The target is a bacterial RNA-binding S4 domain protein, or possibly a single domain of one. Its binding site spans helices, strand residues and loops, and mixes hydrophobic side chains with polar and basic ones.

Target sequence: MTTESQTLTLLPGEEFIELYKVLKVQSMTSGGGEAKMVISEGLVTVDGEVETRKRKKVIAGQVVSYNGESVTIVAE

Starting antibody Fv: VH: QVQLVQSGAEVKKPGASVKVSCKASGYTFTNSFMHWVRQAPGQGLEWMGYINLNRDVVKYNEKFRGKATMTSDTSASTAYMELSSLRSDDTAVYYCAREDLFSGYIDYWGQGTTVTVSS VL: DIVMTQSPSTLSASVGDRVTITCKASQDVDDGLAWYQQKPGKAPKLLISDATSLQSGVPSRFSGSGSGTEFTLTISSLQPDDFATYFCQQYENVPWTFGQGTKLEIK

A model of the two together, with the target as the first chain:
């Protein structure tokens, strides 16, 4: 159970980040492979809805959740 | 322009500990992971773990859990790795290595720190 | 743990030769594979990332290919500066693992 909201700022000039990279960059998983696995298993949500596309383009304003942790993507 | 400069060589007796430093320059320290990799004499490279400097999260290779402790000082742009309860088979060169936050791979390495453990 | 197996372990070649080093992963690592060059007493230097992407500043005679479980590093025309040990490394799954190395020696 997490009580803290986290944010991830997009790189300058980037309009999205791929879902598995969100998990990897935030250390919500041990690495990219684990990220892809948990996404394909349906354990990850984007804005409260299960997402199984490992390379789903996540944009500013969206919330990624896994294993009781959440991160909000924000614009540069 | 990216530079990782490690502390100097260490000679230790079994049972001691050692703390290796890795000072980074030429990039934003907290937009990266810092990895530690060792190379024992006559052996290949062995990944020890990383610290995610953006989130202050550490991941260890299970082989080194309890042996290695990875920390950082963000104000000094410096990462540290401490090895405890040293044994002769801990003799190796220890590298720090940078991963840019979004790249997913190690791109720059420190010069290495030789740690020699002998009785 | 994903085992990375390189072949050959040692390769003797002459300046100007085309050389090929292979790396096999025990499990699918997608394109999460890097190649490094290491000279005696020096840190490894990144050559190739994501299996095929040439690092800035690395000569174009170096190339990488493959995906999944089989990967190849090729040097199209060997130069004196290229005699070194080469390592592959997967970064798809923790623990990250390296191949045992290929020592490229002058014939």

Numbering is sequential along each chain and follows no antibody scheme. Binder residues are marked heavy or light, and all others belong to the target. Every structure and outcome here reflects a computational prediction of the interface, and none comes from an experiment. Each design is made from and compared with the parent sequence, the best one found up to that point.

## Design 1: heavy 33 and 57, light 92

The first design combines heavy F33W, heavy V57F and light E92L. In the parent sequence, heavy F33 rests against K24 and heavy V57 against S27. Light E92 lies against G33 and K36, with a backbone hydrogen bond to the former and a salt bridge to the latter.

Computed binding goes down sharply, and the antibody cannot be placed reliably on the target. Loss of the salt bridge or crowding by the larger rings could be responsible, but the effects cannot be separated.

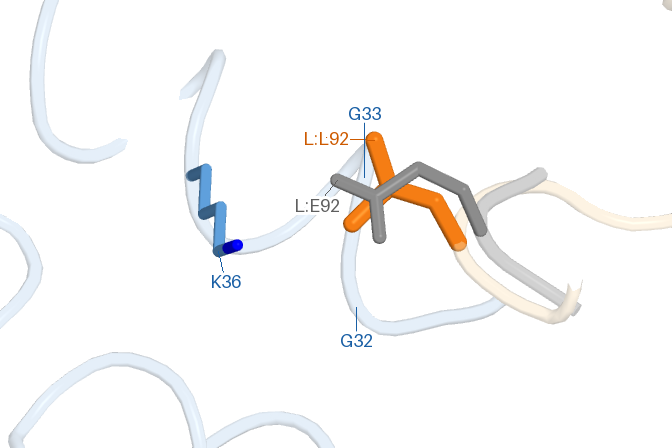
Light E92L is shown with target G32, G33 and K36, with the old side chain in gray, the new one in orange and target residues in blue. Throughout, dashed lines are the polar contacts of just the one model drawn; the text follows the consensus of the predictions, so the two can differ.

## Design 2: heavy 102 and 104, light 92

The substitutions are heavy F102Y, heavy G104K and light E92Q. Heavy F102 sits on the hydrophobic side chains of L8, L11 and I17, heavy G104 grazes K24, and light E92 pairs with K36.

The combination is predicted to impair binding severely and yields no dependable bound structure. It adds a positive charge and removes a negative one near target lysines, which may be unfavorable, as may a hydroxyl on the hydrophobic patch.

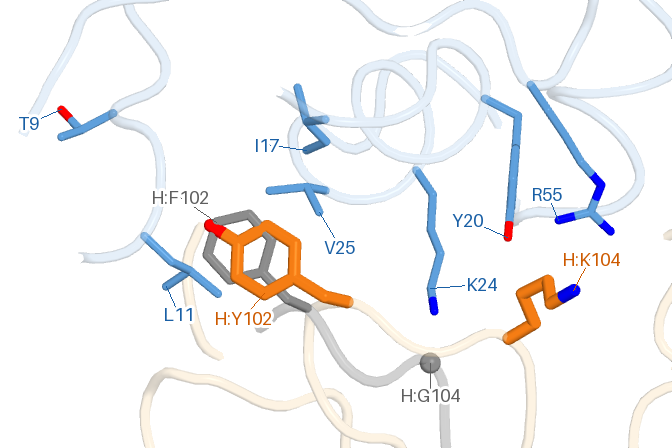
Heavy F102Y and G104K are shown with target T9, L11, I17, Y20, K24, V25 and R55.

## Design 3: heavy 52 and 104, light 94

Heavy N52Y, heavy G104D and light V94L enter together. Heavy N52 hydrogen-bonds to S27 and the V25 backbone, heavy G104 lies at the edge of K24, and light V94 contacts S30.

Computed binding again goes far down. The placement is too uncertain for contacts to explain why, although a bulky tyrosine may not fit where the asparagine makes its hydrogen bonds.

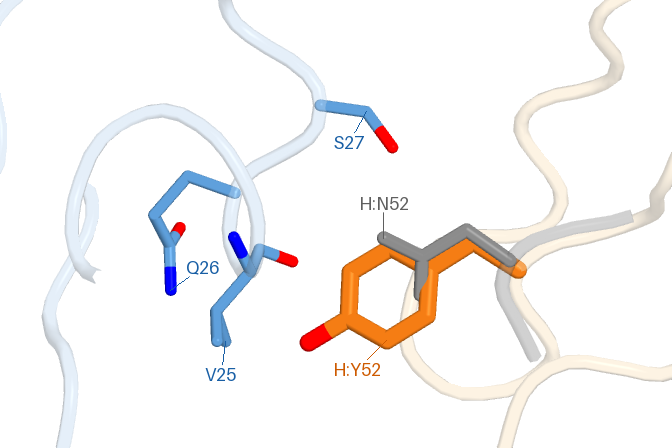
Heavy N52Y is shown near target V25, Q26 and S27, with the variant laid onto the parent pose.

## Design 4: heavy 52, 55 and 101

This design carries heavy N52I, R55S and L101H. Heavy N52 bonds to V25 and S27, heavy R55 hydrogen-bonds to Q6 and Q26, and heavy L101 leans on V25.

These substitutions are predicted to diminish binding. The antibody adopts a different pose, in which heavy I52 meets E15, heavy H101 makes a backbone hydrogen bond to K56, and heavy S55 has no consistent partner. The polar contacts of CDR-H2 may help set the original orientation, although the change at heavy 101 could also contribute.

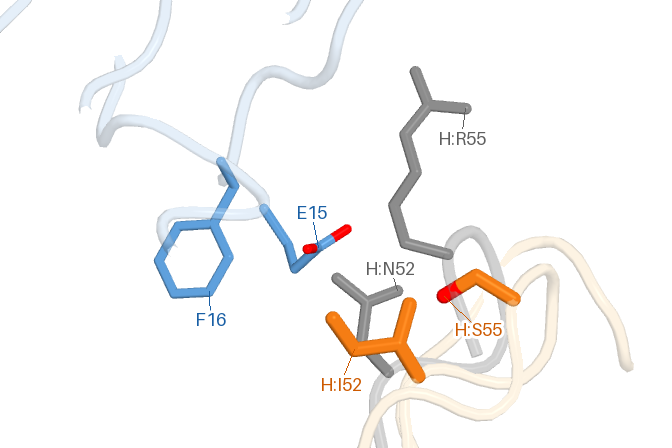
Heavy N52I and R55S are shown near target E15 and F16, with the parent binder laid onto the new pose.

## Design 5: heavy 33

Heavy F33Y adds a hydroxyl to the CDR-H1 ring that lies against K24.

This substitution alone is predicted to diminish binding greatly, and no trustworthy pose emerges. The position may lack room or a hydrogen-bond partner for the hydroxyl. Limited room would also be consistent with the tryptophan in design 1.

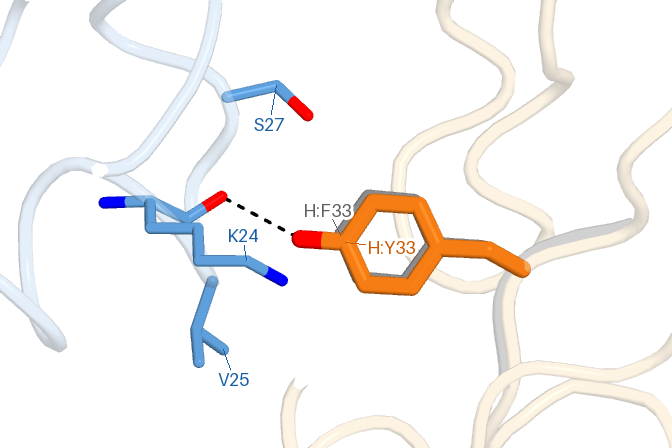
Heavy F33Y is shown with target K24, V25 and S27.

## Design 6: heavy 54

Heavy N54L replaces a CDR-H2 asparagine that only brushes Q26.

Computed binding goes up, and the leucine joins the parent sequence. It makes light contact with L8, V25 and Q26. A nonpolar side chain probably suits this edge of the hydrophobic patch, though such faint contacts explain the gain only in part.

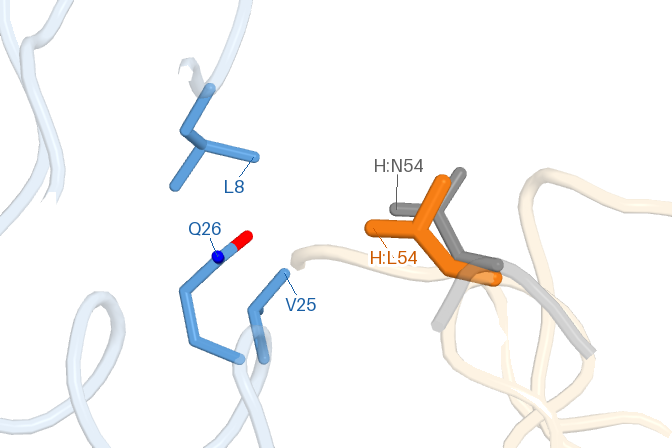
Heavy N54L is shown with target L8, V25 and Q26.

## Design 7: heavy 101, light 30 and 31

Heavy L101F accompanies light D30S and D31N. Heavy L101 contacts V25, light D30 forms salt bridges with K36, K54 and R55, and light D31 just reaches R55.

The set is predicted to impair binding. Neither new light-chain residue holds a stable contact. Heavy F101 still meets V25 and heavy F33 gains contact with K24, but heavy F102 loses L8 and V25. Removing acids that face a basic cluster is a likely cost, and the larger ring may also displace its neighbor.

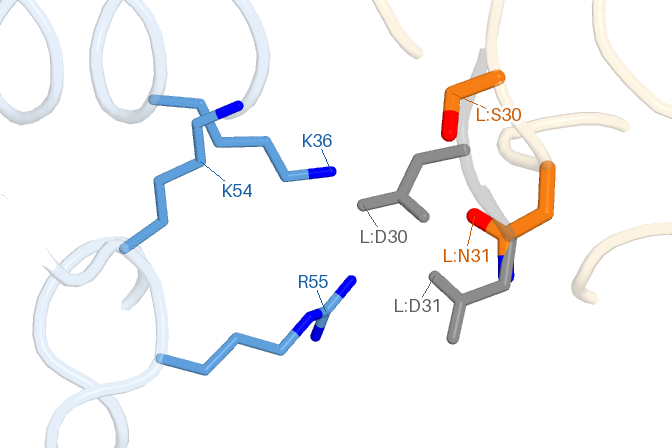
Light D30S and D31N are shown with target K36, K54 and R55.

## Design 8: heavy 102

Heavy F102W enlarges the CDR-H3 ring that covers L8, L11, I17 and V25. The backbone at this position hydrogen-bonds to K21.

Computed binding is essentially unchanged, and phenylalanine stays. Tryptophan keeps these interactions except the one with V25, while heavy G104 gains a backbone hydrogen bond to K24. The patch appears to accept either ring, with no advantage from the extra size.

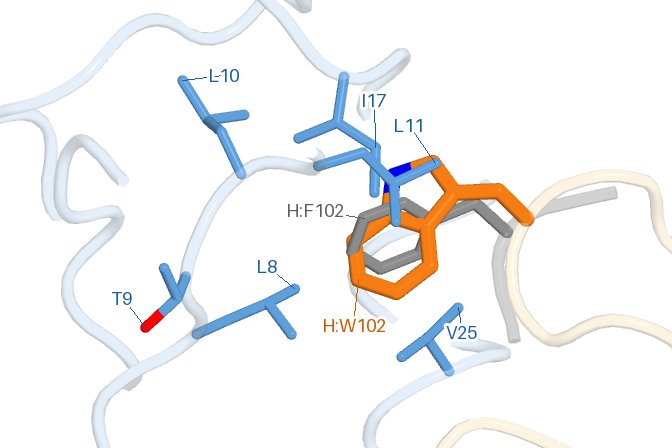
Heavy F102W is shown with target L8, T9, L10, L11, I17 and V25.

## Design 9: heavy 99

Heavy E99A shortens a CDR-H3 glutamate that forms a salt bridge with K24.

Computed binding goes down, so the glutamate is retained. Alanine makes no lasting contact, and new interactions of heavy N52 with S27 and heavy R55 with Q6 do not compensate. As the only substitution, it suggests that K24 favors an acidic partner here.

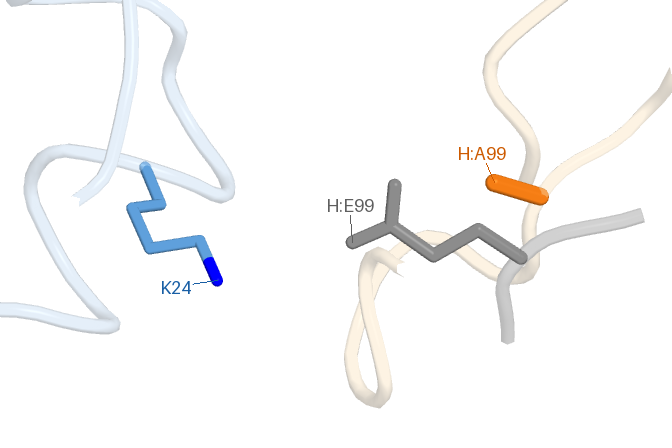
Heavy E99A is shown with target K24.

## Design 10: heavy 55

Heavy R55K exchanges one basic residue for another. The arginine lies along Q6 and Q26 and hydrogen-bonds to Q26.

The exchange is predicted to boost binding and is carried forward. Lysine hydrogen-bonds to Q6 and rests against Q26. Elsewhere, heavy N31 and L101 gain contact with L11, while heavy F102 loses V25. The slimmer side chain may let the neighboring loops settle closer to L11.

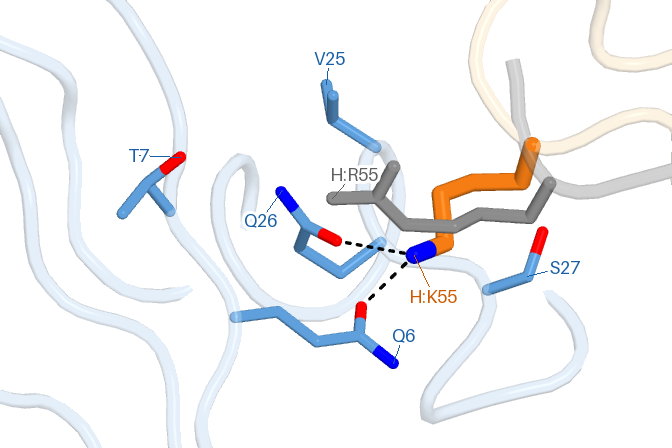
Heavy R55K is shown with target Q6, T7, V25, Q26 and S27.

## Design 11: light 91

Light Y91H alters a CDR-L3 residue with no persistent target contact.

Computed binding stays about level, and the parent sequence is kept. Histidine does not engage the target either, which probably explains the tolerance, although heavy F102 regains V25.

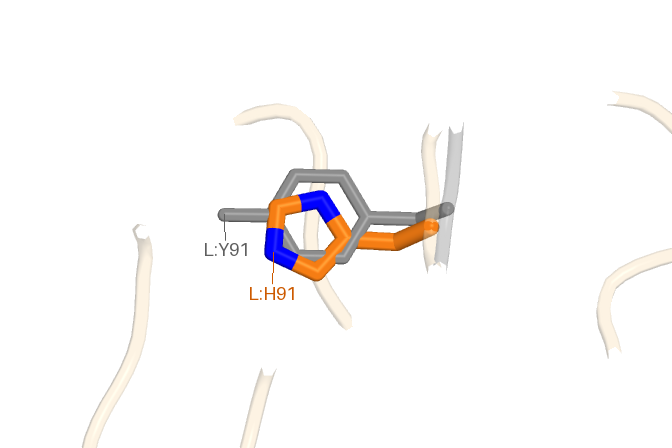
Light Y91H is shown, with no target residue close enough to be drawn.

## Design 12: heavy 104, light 91 and 94

Heavy G104D and light Y91H return, now with light V94I. In the parent sequence, heavy G104 and light V94 only skim K24 and S30, respectively, and light Y91 has no regular partner.

Together they are predicted to improve binding, and all three are adopted. Heavy D104 lies against K24 and forms a salt bridge with it. Light I94 brushes S30 and G31, and light H91 remains disengaged.

The salt bridge is the likeliest source of the gain, since light Y91H alone is neutral, but a contribution from the light chain is not excluded. Heavy G104D also appears in design 3, which shows that a loss for a combination need not rule out each of its members.

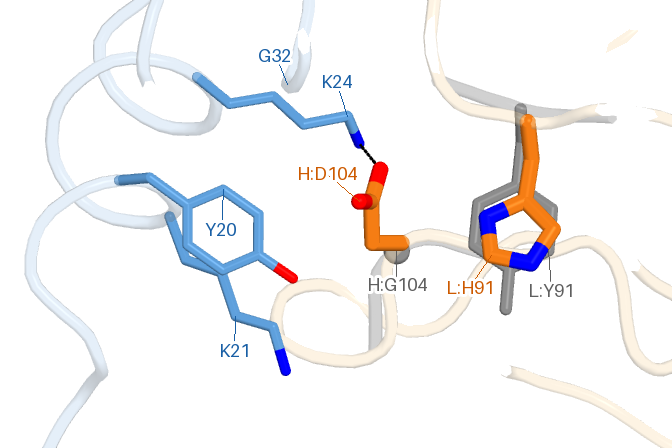
Heavy G104D and light Y91H are shown with target Y20, K21, K24 and G32.

## Design 13: light 32

Light G32F places an aromatic ring in CDR-L1, where glycine makes no sustained contact with the target.

Computed binding goes up, and this design becomes the parent sequence. The ring contacts Y20, K36, K54 and R55, probably filling vacant space beside the tyrosine and the aliphatic parts of the basic side chains.

Nearby contacts rearrange. Heavy D104 shifts its packing from K24 to Y20 while keeping its salt bridge, and light D30 loses its bridge to K36. Light E92 gains a backbone hydrogen bond to K36, and light N93 takes over its packing against G33.

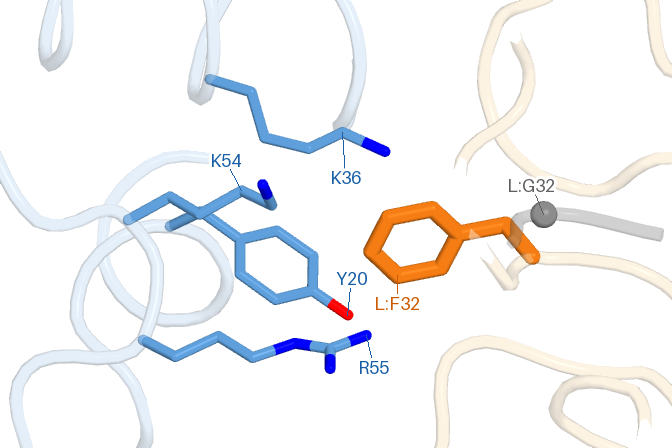
Light G32F is shown with target Y20, K36, K54 and R55.

## Design 14: heavy 104

Heavy D104T introduces a neutral, branched side chain. The aspartate rests on Y20, hydrogen-bonds to it and pairs with K24.

The substitution is predicted to impair binding severely and is not kept. Threonine touches Y20 and K21 but makes neither polar interaction, and light F32 loses K54. This supports an important role for the carboxylate, which packing alone seems unable to replace.

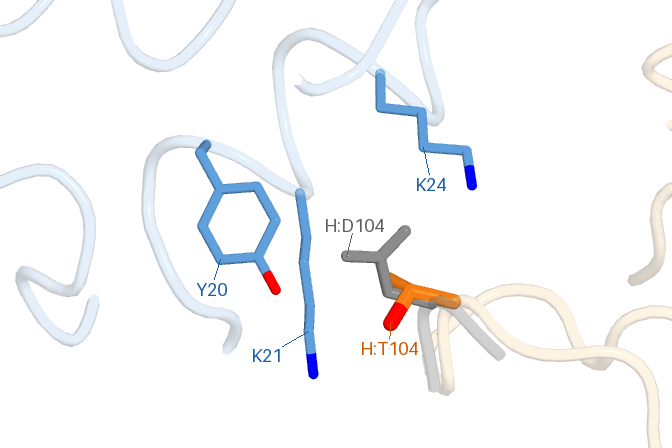
Heavy D104T is shown with target Y20, K21 and K24.

## Design 15: heavy 33, 54 and 102

Heavy F33W, L54V and F102W are combined. Heavy F33 contacts K24 and V25, and heavy L54 lightly meets L8, V25 and Q26. Heavy F102 covers L10, L11 and I17, with a backbone hydrogen bond to K21.

Computed binding goes down, and the parent sequence stands. The pose shifts, leaving heavy W33 on K24 alone and heavy V54 grazing S27, while heavy W102 covers L8, L11, I17 and V25. Heavy N52 trades its bonds to V25 and S27 for the S30 backbone, heavy N31 loses L11, and heavy D100 and L101 gain backbone bonds to K24. Because heavy F102W alone is neutral in an earlier parent, the other two substitutions are the likelier causes.

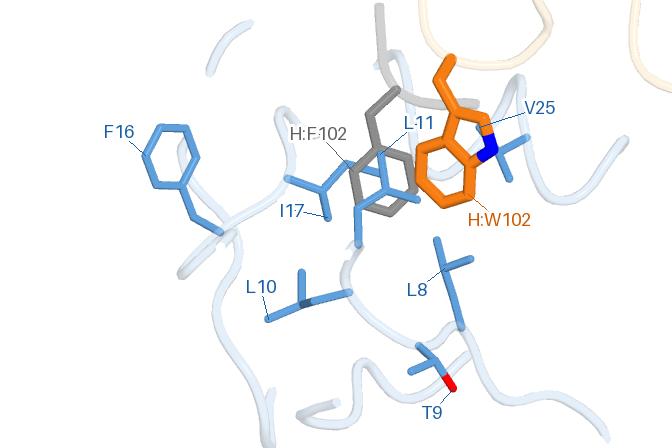
Heavy F102W is shown with target L8, T9, L10, L11, F16, I17 and V25.

## Final sequence and target preferences

Design 13 is the best overall, with computed binding far above that of the start. It carries heavy N54L, R55K and G104D, and light G32F, Y91H and V94I.

Final sequence: VH: QVQLVQSGAEVKKPGASVKVSCKASGYTFTNSFMHWVRQAPGQGLEWMGYINLLKDVVKYNEKFRGKATMTSDTSASTAYMELSSLRSDDTAVYYCAREDLFSDYIDYWGQGTTVTVSS VL: DIVMTQSPSTLSASVGDRVTITCKASQDVDDFLAWYQQKPGKAPKLLISDATSLQSGVPSRFSGSGSGTEFTLTISSLQPDDFATYFCQQHENIPWTFGQGTKLEIK

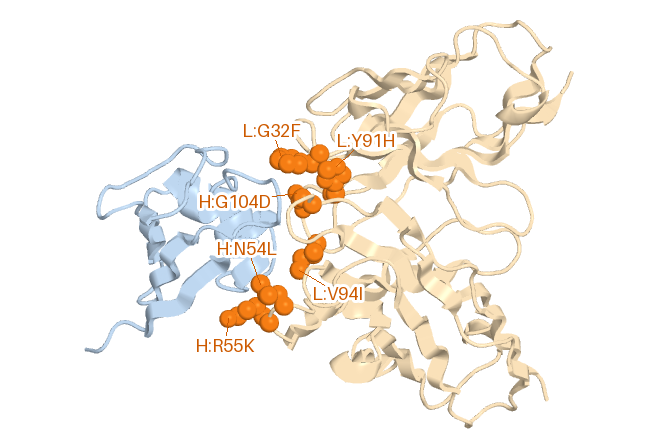
The final complex is shown with the target in pale blue, the binder in pale orange and side chains that differ from the start as orange spheres.

The predictions favor acidic side chains opposite the target's basic residues. The clearest cases are heavy E99 and D104, which both pair with K24. Light D30, D31 and E92 meet K54, R55 and K36, respectively, though their value is inferred only from combined substitutions.

Nonpolar contacts complement these charges. The predictions favor phenylalanine at light 32 beside Y20, phenylalanine at heavy 33 against K24 and V25, and leucine at heavy 54. Heavy 102 can take phenylalanine or tryptophan over L11 and I17. At the polar edge, lysine is preferred to arginine at heavy 55, and the small, hydrogen-bonding heavy N52 appears worth keeping.

The predictions argue against neutralizing the interface acids, especially those facing K24, and against adding a hydroxyl, or probably more bulk, at heavy 33.